# Mutating an antibody Fv against an Actinomycetes helix-turn-helix protein

The target is a helix-turn-helix domain-containing protein from Actinomycetes.

Target sequence: MTSRQRPSAARPLSLAPSQAAPPALPQRYLSPEDVAALFGVPLETVYQWRRKRTGPPGFRVGRHLRYDPNAVAQWVADQTGEAA

Starting Fv, with each chain numbered sequentially: VH: QVQLVQSGAEVKKPGASVKVSCKASGYIFGPGFVSWVRQAPGQGIEWMGWIWDALGVTNYAQKVQGRVTMTTDRSTSTAYMDLRSLRSDDTAVYYCARVNVLMGPSGSLKPPQAVWGQGTTVTVSS VL: DVVMTQSPLSLPVTLGQPASISCRSSQSLVTSRGNTLLNWFQQRPGQSPRRLIYKVSNRDSGVPDRFSGSGSGTDFTLKISRVEAEDVGFYYCMQLKAYPPTFGGGTKVEIK

The two are predicted to dock like this:
């Protein structure tokens, strides 16, 4: 049985069994501050995106908003046709 | 005129490393990313990875994972790709491509077009 | 990895005549948002690649309107309505629906 737990500040990651290559987990999840930096926007803009359900997809770990860098890159690709 | 200028050709022996630079000329790295691809002689194009330079977030192709490090220096608008433990099948022309990401007021991205470097030939031979 | 298969591998054409390049993917390139992430690149002799078309049919700025893209799902076509001498070179399709992004093997367009 394989499982993948979402990271939180209080819990260690669960590793799923994988094929020969290492698991494709992100190096770390991004904070809203990180996302603001990636796109060169004020932090309030990132929170507006969450309220309006626009912008890159995020998820919650407790009360903390986090972003998977691969999901952010996929969102950029979907918008622009550029690999990132 | 917007250009990316890459470092010059390199000849290396197996087991060595190479670090290719990619510097913007007339083009300032705003928010965005650099992708690296390579093209072996007479072959198609292979994606190697990207770096999103504000935080140094990277995504590497599995084939080169563990041997490649991509970095940026925003003060000089320069990206670097360091490929270690070179093998003869790493012989290729290496290209960088830079995309500045521009956000519209509603949180949509304007469709950017990448600026490409001229290529850097890396030859790995004994 | 998503396999991208181009045909033909070599395409000799007469100046002023149309050219058509086919690209197939091993899986659908449609995202959950309904976009199809298939691009076309041109590489002229001695030059770096240049994106011509993104998301199947959107021509990049500065790309002549004789270039057009079409297709859906897994089957895609790049057309040049009237080939000019400057169109000589290699053409690649590329998908970015799934990582790693992958390219077709290329089609060499040459004047006969």
């Amino acid at each position: 049985m394989t499982s993948r737990q979402r990271p939180s500040a209080a819990r260690p990651l669960s590793l799923a069994p994988s094929q020969a290559a290492p698991p494709a987990l992100p190096q770390r999840y991004l904070s809203p501050e990180d996302v603001a930096a990636l796109f060169g926007v004020p932090l309030e803009t990132v929170y507006q995106w969450r309220r309006k359900r626009t912008g890159p997809p995020g998820f919650r770990v407790g009360r903390h908003l986090r972003y998977d860098p691969n999901a952010v890159a996929q969102w950029v690709a979907d918008q622009t046709g550029e690999a990132a | 005129q917007v250009q990316l200028v890459q470092s010059g050709a390199e000849v290396k022996k197996p087991g060595a490393s190479v670090k290719v630079s990619c510097k913007a000329s007339g083009y300032i790295f705003g928010p965005g990313f650099v992708s690296w691809v390579r093209q072996a002689p007479g072959q198609g194009i292979e994606w190697m990875g990207w770096i999103w330079d504000a935080l140094g977030v990277t995504n590497y192709a599995q084939k080169v994972q563990g041997r490649v490090t991509m970095t940026t220096d925003r003060s000089t608008s320069t990206a670097y790709m360091d490929l270690r433990s070179l093998r003869s099948d790493d012989t290729a022309v290496y290209y960088c491509a830079r995309v500045n990401v521009l956000m519209g007021p509603s949180g949509s991205l304007k469709p950017p077009q990448a600026v490409w470097g001229q290529g850097t030939t890396v030859t790995v031979s004994s | 990895d998503v396999v991208m298969t181009q045909s033909p591998l070599s395409l000799p054409v007469t100046l002023g005549q149309p050219a058509s390049i086919s690209c197939r993917s091993s899986q659908s390139l449609v995202t959950s948002r309904g976009n199809t992430l298939l691009n076309w690149f041109q590489q002229r002799p001695g030059q770096s690649p240049r994106r011509l078309i993104y998301k199947v049919s959107n021509r990049d700025s500065g790309v002549p309107d004789r270039f057009s893209g079409s297709g859906s799902g897994t089957d895609f076509t790049l057309k040049i309505s009237r080939v000019e001498a400057e169109d000589v070179g290699f053409y690649y399709c590329m998908q970015l629906k799934a990582y790693p992004p992958t390219f077709g093997g290329g089609t060499k367009v040459e004047i006969k």

All structures and binding outcomes here are computed, not measured.

## Step 1: Heavy-chain Leu109→Ile

Leu109, in CDR-H3, rests against the target's helical Trp75, Val76, Gln79 and Thr80. The Leu109→Ile change is predicted to be neutral for binding. Isoleucine keeps the same partners, probably because it is equally large and hydrophobic. The starting design remains the running best.

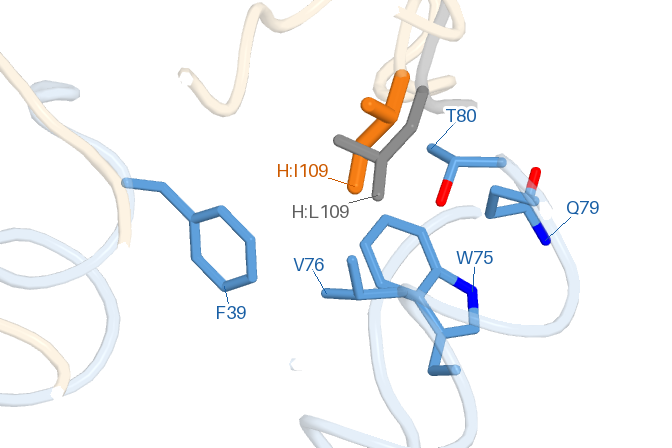
Heavy-chain Leu109→Ile near target Trp75, Val76, Gln79 and Thr80, with the old side chain gray, the new one orange and target residues blue. Throughout, dashed lines are the polar contacts of just the one model drawn; the text counts only contacts that most of the models share.

## Step 2: Light-chain Asn39→Lys

Asn39, in CDR-L1, hydrogen-bonds to the backbone of Gly81 in the target's C-terminal tail. Versus the running best, Asn39→Lys is predicted to bind about equally well. Lysine finds no lasting partner, while heavy-chain Gly107 gains a backbone hydrogen bond to target Trp49. The asparagine's bond seems dispensable here. The mutation is not kept.

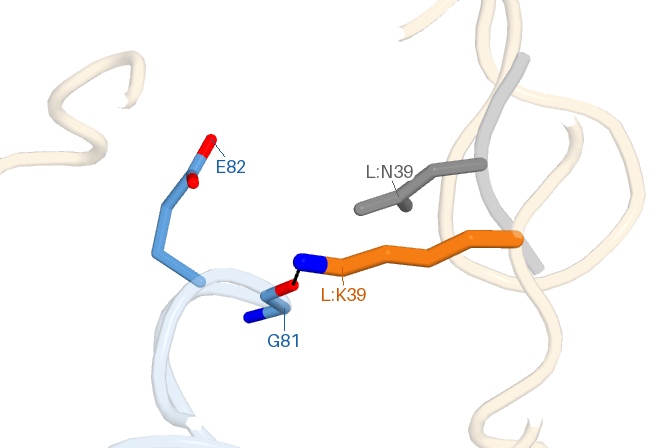
Light-chain Asn39→Lys beside target Gly81 and Glu82.

## Step 3: Heavy-chain Leu109→Gly and Pro112→Leu

In CDR-H3, Leu109 covers target Trp75, Val76, Gln79 and Thr80, and Pro112 also meets Thr80. With both mutations, the binder ends up with about the same predicted binding. The new residues only graze the target, but heavy-chain Gly104 and Pro105 form backbone hydrogen bonds to target Trp49, which may offset the lost packing. Neither mutation is kept.

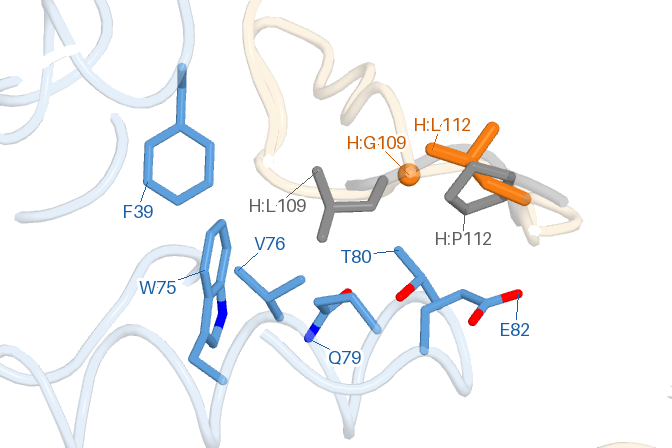
Heavy-chain Leu109→Gly and Pro112→Leu near target Trp75, Val76, Gln79, Thr80 and Glu82.

## Step 4: Heavy-chain Phe33→Val

Phe33, a CDR-H1 residue lying against the target's terminal Ala83 and Ala84, becomes valine. The predicted outcome for binding is essentially no change. Valine retains only Ala84, suggesting that the ring adds little in this pose. Phenylalanine stays.

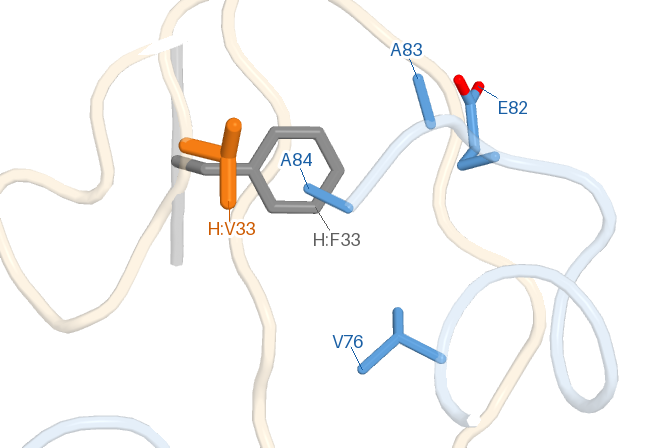
Heavy-chain Phe33→Val with target Val76, Glu82, Ala83 and Ala84.

## Step 5: Heavy-chain Ala114→Gly and light-chain Leu37→Tyr

The backbone of Ala114, in CDR-H3, hydrogen-bonds to target Glu82, and Leu37, in CDR-L1, touches target Ala77 and Asp78. The combined change is predicted to be neutral for binding.

The pose shifts: Gly114 loses touch with the target, and Tyr37 meets target Gln74 and Asp78. Heavy-chain Phe33 and Val101 reach target Val76, but light-chain Thr31 loses its hydrogen bond to Asp78. Gains and losses appear to cancel, and both mutations are dropped.

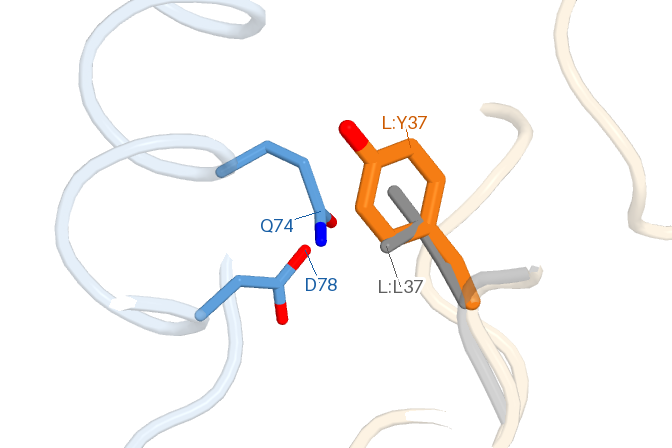
Light-chain Leu37→Tyr near target Gln74 and Asp78, with the old binder laid onto the new pose.

## Step 6: Light-chain Asn35→Arg

Asn35, in CDR-L1, hydrogen-bonds to both the side chain and backbone of target Asp78. Versus the running best, Asn35→Arg is expected to bind about equally well. The new arginine forms a salt bridge with Asp78, but light-chain Arg33 loses its own. The charge pair has merely moved, which may explain the lack of gain. Asparagine stays.

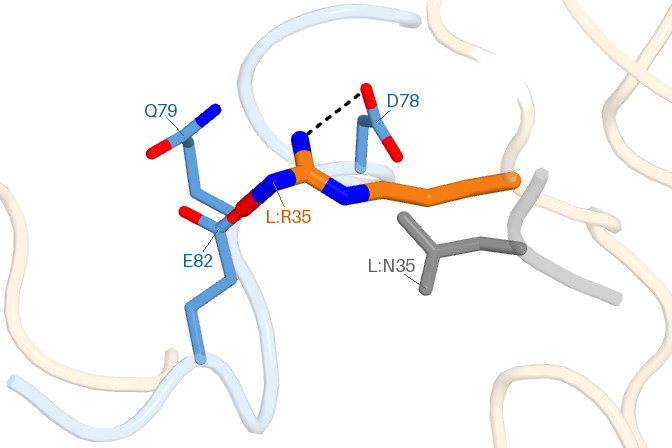
Light-chain Asn35→Arg beside target Asp78, Gln79 and Glu82.

## Step 7: Heavy-chain Pro31→Ser and light-chain Asn35→His

Pro31, in CDR-H1, sits against target Phe39 and Gly40, while Asn35 hydrogen-bonds to target Asp78. As for this pair of mutations, the binder ends up binding about as well as before in the model. Serine only brushes the target from Ala37 to Gly40, and histidine reproduces asparagine's bonds. The proline's packing probably matters little. Neither mutation is kept.

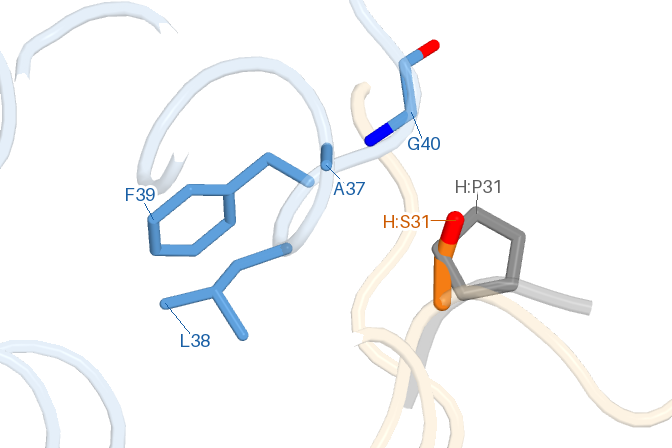
Heavy-chain Pro31→Ser near target Ala37, Leu38, Phe39 and Gly40.

## Step 8: Light-chain Arg33→Asn

Arg33, in CDR-L1, leans on target Trp75 and forms a salt bridge with Asp78. It is changed to asparagine, and the computed outcome for binding is no real change. Asparagine gives up Trp75 but hydrogen-bonds to Asp78, so a positive charge seems unnecessary here. The starting design is still the running best.

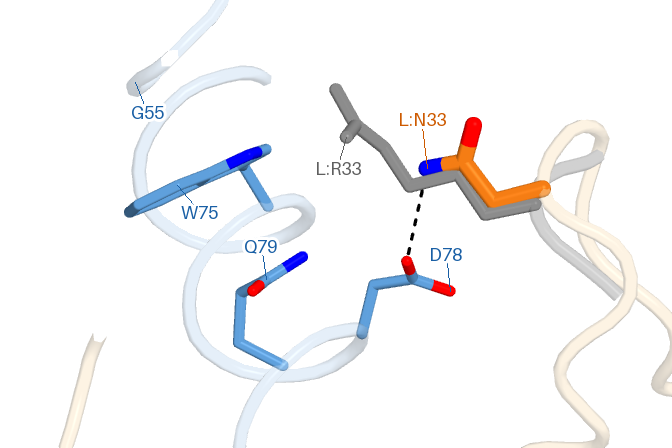
Light-chain Arg33→Asn with target Gly55, Trp75, Asp78 and Gln79.

## Step 9: Heavy-chain Trp52→Phe and Pro111→Ser

Trp52, in CDR-H2, hydrogen-bonds to the backbone of target Leu38 and contacts Leu38, Phe39, Val72, Ala73 and Val76. Pro111, in CDR-H3, only grazes target Thr80. The double change is predicted to help binding greatly.

The pose shifts. Phe52 lacks the indole's hydrogen bond and touches just Leu38 and Ala73, while Ser111 settles against Thr80. Heavy-chain Phe33 leaves target Ala83 for Val76, Ala77 and Glu82. A smaller ring and a less rigid loop may let the Fv seat better, but neither mutation is tested alone, so neither can take the credit. Both enter the running best.

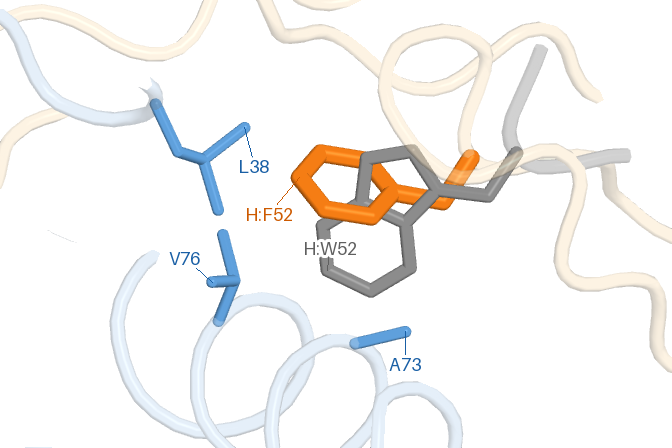
Heavy-chain Trp52→Phe near target Leu38, Ala73 and Val76, with the old binder laid onto the new pose.

## Step 10: Heavy-chain Gly56→Ala and light-chain Asn35→Gly

Gly56, in CDR-H2, has no stable target partner, and Asn35 now only skims target Asp78 and Gln79. Versus the running best, the double mutant is predicted to bind about equally well. Neither new residue engages the target, and some packing against target Glu82 and Ala84 is lost elsewhere. Both positions probably contribute little, and neither mutation is kept.

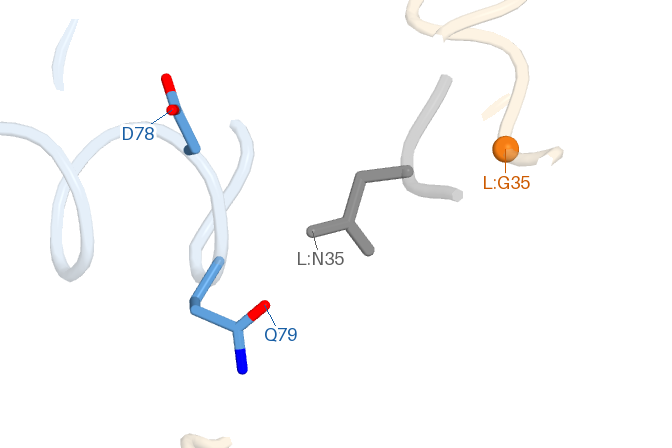
Light-chain Asn35→Gly beside target Asp78 and Gln79.

## Step 11: Light-chain Arg33→Tyr

In the current pose, Arg33 touches target Trp75 but has no salt bridge to Asp78. As for Arg33→Tyr, the binder ends up with better predicted binding. Tyrosine lies against both Trp75 and Asp78, and heavy-chain Trp50 gains contact with target Gln74. A broad, rigid ring plausibly covers this helix face better than a flexible arginine or the short asparagine tried in the earlier pose. Tyr33 joins the running best.

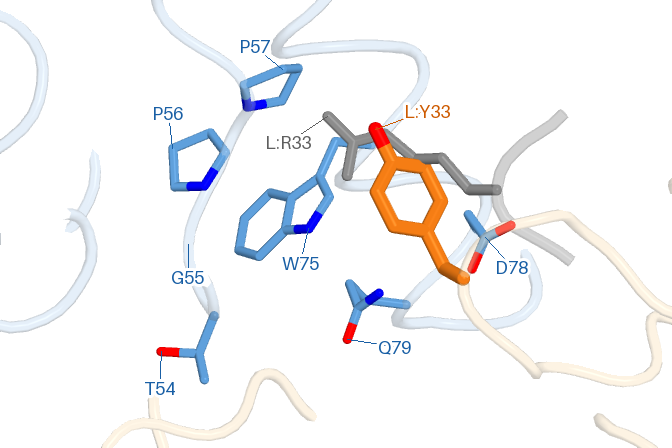
Light-chain Arg33→Tyr among target Thr54 to Pro57, Trp75, Asp78 and Gln79.

## Step 12: Heavy-chain Gly107→Leu

Gly107, a CDR-H3 residue in glancing contact with target Trp49, becomes leucine. The predicted outcome for binding is essentially no change. Leucine reaches target Trp49, Thr54, Gly55 and Trp75, but heavy-chain Met103 leaves Val41 and Trp49 for Trp75 and Gln79, and Leu109 loses target Phe39. The added bulk seems to redistribute the loop's packing without improving it. Glycine stays.

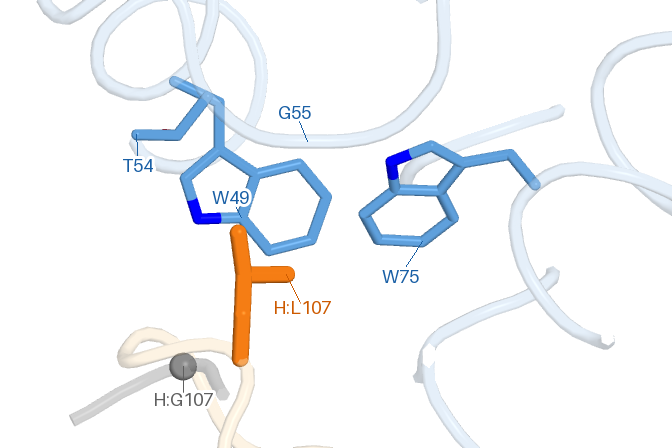
Heavy-chain Gly107→Leu with target Trp49, Thr54, Gly55 and Trp75.

## Step 13: Light-chain Leu37→Thr and Asn39→Ser

In CDR-L1, Leu37 rests on target Asp78, and Asn39 hydrogen-bonds to the backbone of target Gly81. The paired change is predicted to hurt binding.

Both shorter side chains fall nearly out of reach, and heavy-chain Phe52 and Val101 lose target Val76 and Thr80, respectively. The interface probably loosens around the end of the helix. Either mutation could be responsible, although losing the Gly81 bond was tolerated in step 2, in the earlier pose. Both are rejected.

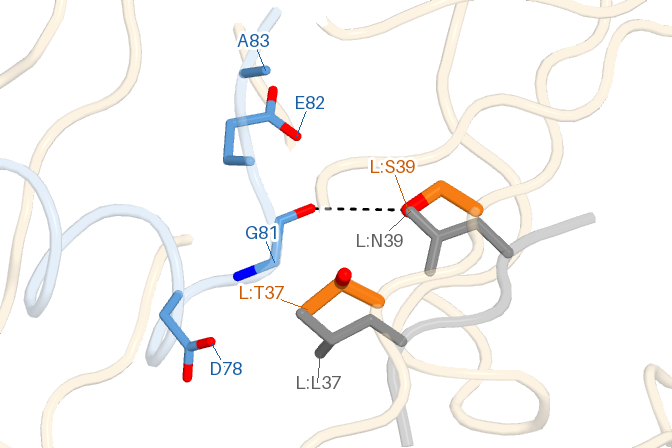
Light-chain Leu37→Thr and Asn39→Ser near target Asp78, Gly81, Glu82 and Ala83.

## Step 14: Heavy-chain Ser35→Arg

Ser35, in CDR-H1, hydrogen-bonds to target Glu82 and the backbone of Ala83, and touches Ala84. Versus the running best, Ser35→Arg is predicted to bind worse.

Arginine forms a salt bridge with Glu82 and contacts Ala83, but serine's hydrogen bonds disappear. Target Ala84 leaves heavy-chain Trp116 and meets Trp47 and Trp50 in new contacts. The long side chain probably crowds the tail, costing more than the charge pair returns. Serine stays.

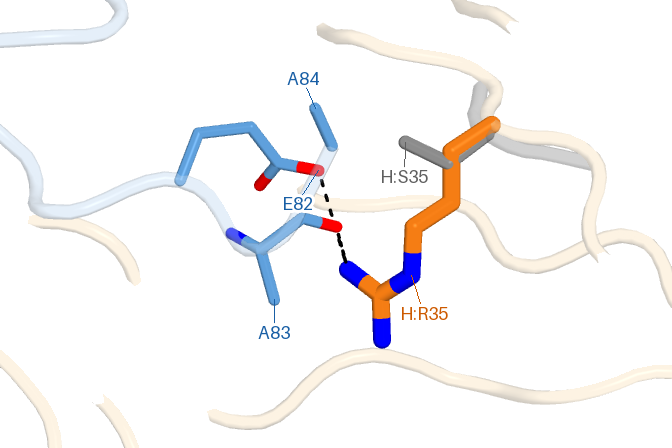
Heavy-chain Ser35→Arg beside target Glu82, Ala83 and Ala84.

## Step 15: Heavy-chain Phe52→Met and light-chain Asn39→Tyr

Phe52 now sits against target Ala73 and Val76, while Asn39 hydrogen-bonds to the backbone of target Gly81. With these two mutations, the binder ends up with far worse predicted binding.

The pose shifts. Met52 meets target Leu30, Leu38 and Pro69 instead, and Tyr39 touches Gly81 without the hydrogen bond. Heavy-chain Phe33 loses target Val76, Ala77 and Glu82, the contacts it gained in step 9. Losing that seating may explain the decline, though the mutations' effects cannot be separated. Neither is kept.

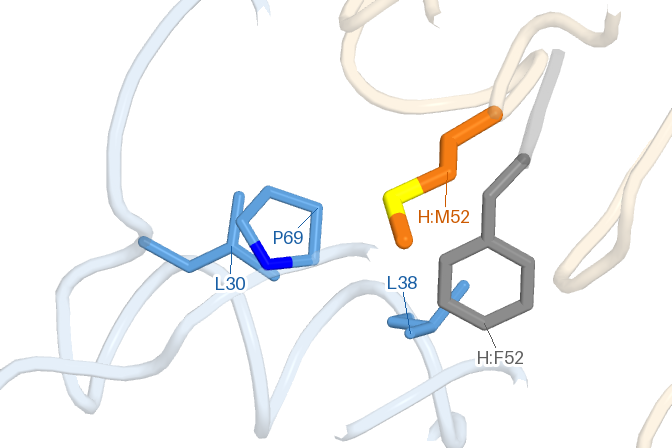
Heavy-chain Phe52→Met near target Leu30, Leu38 and Pro69, with the old binder laid onto the new pose.

## The resulting design

The overall best carries heavy-chain Trp52→Phe and Pro111→Ser and light-chain Arg33→Tyr. It is predicted to bind far better than the starting Fv, and its interface is modelled with confidence.

Final sequences: VH: QVQLVQSGAEVKKPGASVKVSCKASGYIFGPGFVSWVRQAPGQGIEWMGWIFDALGVTNYAQKVQGRVTMTTDRSTSTAYMDLRSLRSDDTAVYYCARVNVLMGPSGSLKSPQAVWGQGTTVTVSS VL: DVVMTQSPLSLPVTLGQPASISCRSSQSLVTSYGNTLLNWFQQRPGQSPRRLIYKVSNRDSGVPDRFSGSGSGTDFTLKISRVEAEDVGFYYCMQLKAYPPTFGGGTKVEIK

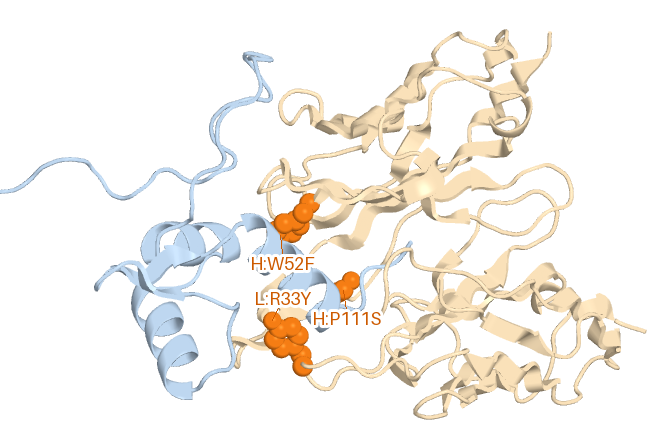
The final complex, with the target pale blue, the binder pale orange and the side chains that differ from the start as orange spheres.

## What this target wants from a binder

The predictions favor aromatic and hydrophobic cover along the target's last helix, from Pro69 to Thr80. Heavy-chain Phe33, Trp50 and Phe52 supply rings around target Ala73 to Ala77, and Leu55 and Val57 cover the helix's start. Phe52 is favored together with the small Ser111, which meets target Thr80. Heavy-chain Met103 and Leu109 reach the patch around target Phe39, Trp49 and Trp75, though this loop tolerates substitution.

At light-chain position 33, the predictions favor tyrosine against target Trp75 and Asp78. Light-chain position 35 accepts varied side chains, while Leu37 and Asn39 are best retained.

The target's tail, Gly81 to Ala84, lies between the two chains and appears to need room and a small hydrogen-bonding partner such as heavy-chain Ser35.

The predictions argue against arginine at heavy-chain position 35, shortening light-chain positions 37 and 39 together, and pairing heavy-chain Met52 with light-chain Tyr39. Neither new salt bridges nor extra bulk at heavy-chain position 107 brings a predicted gain.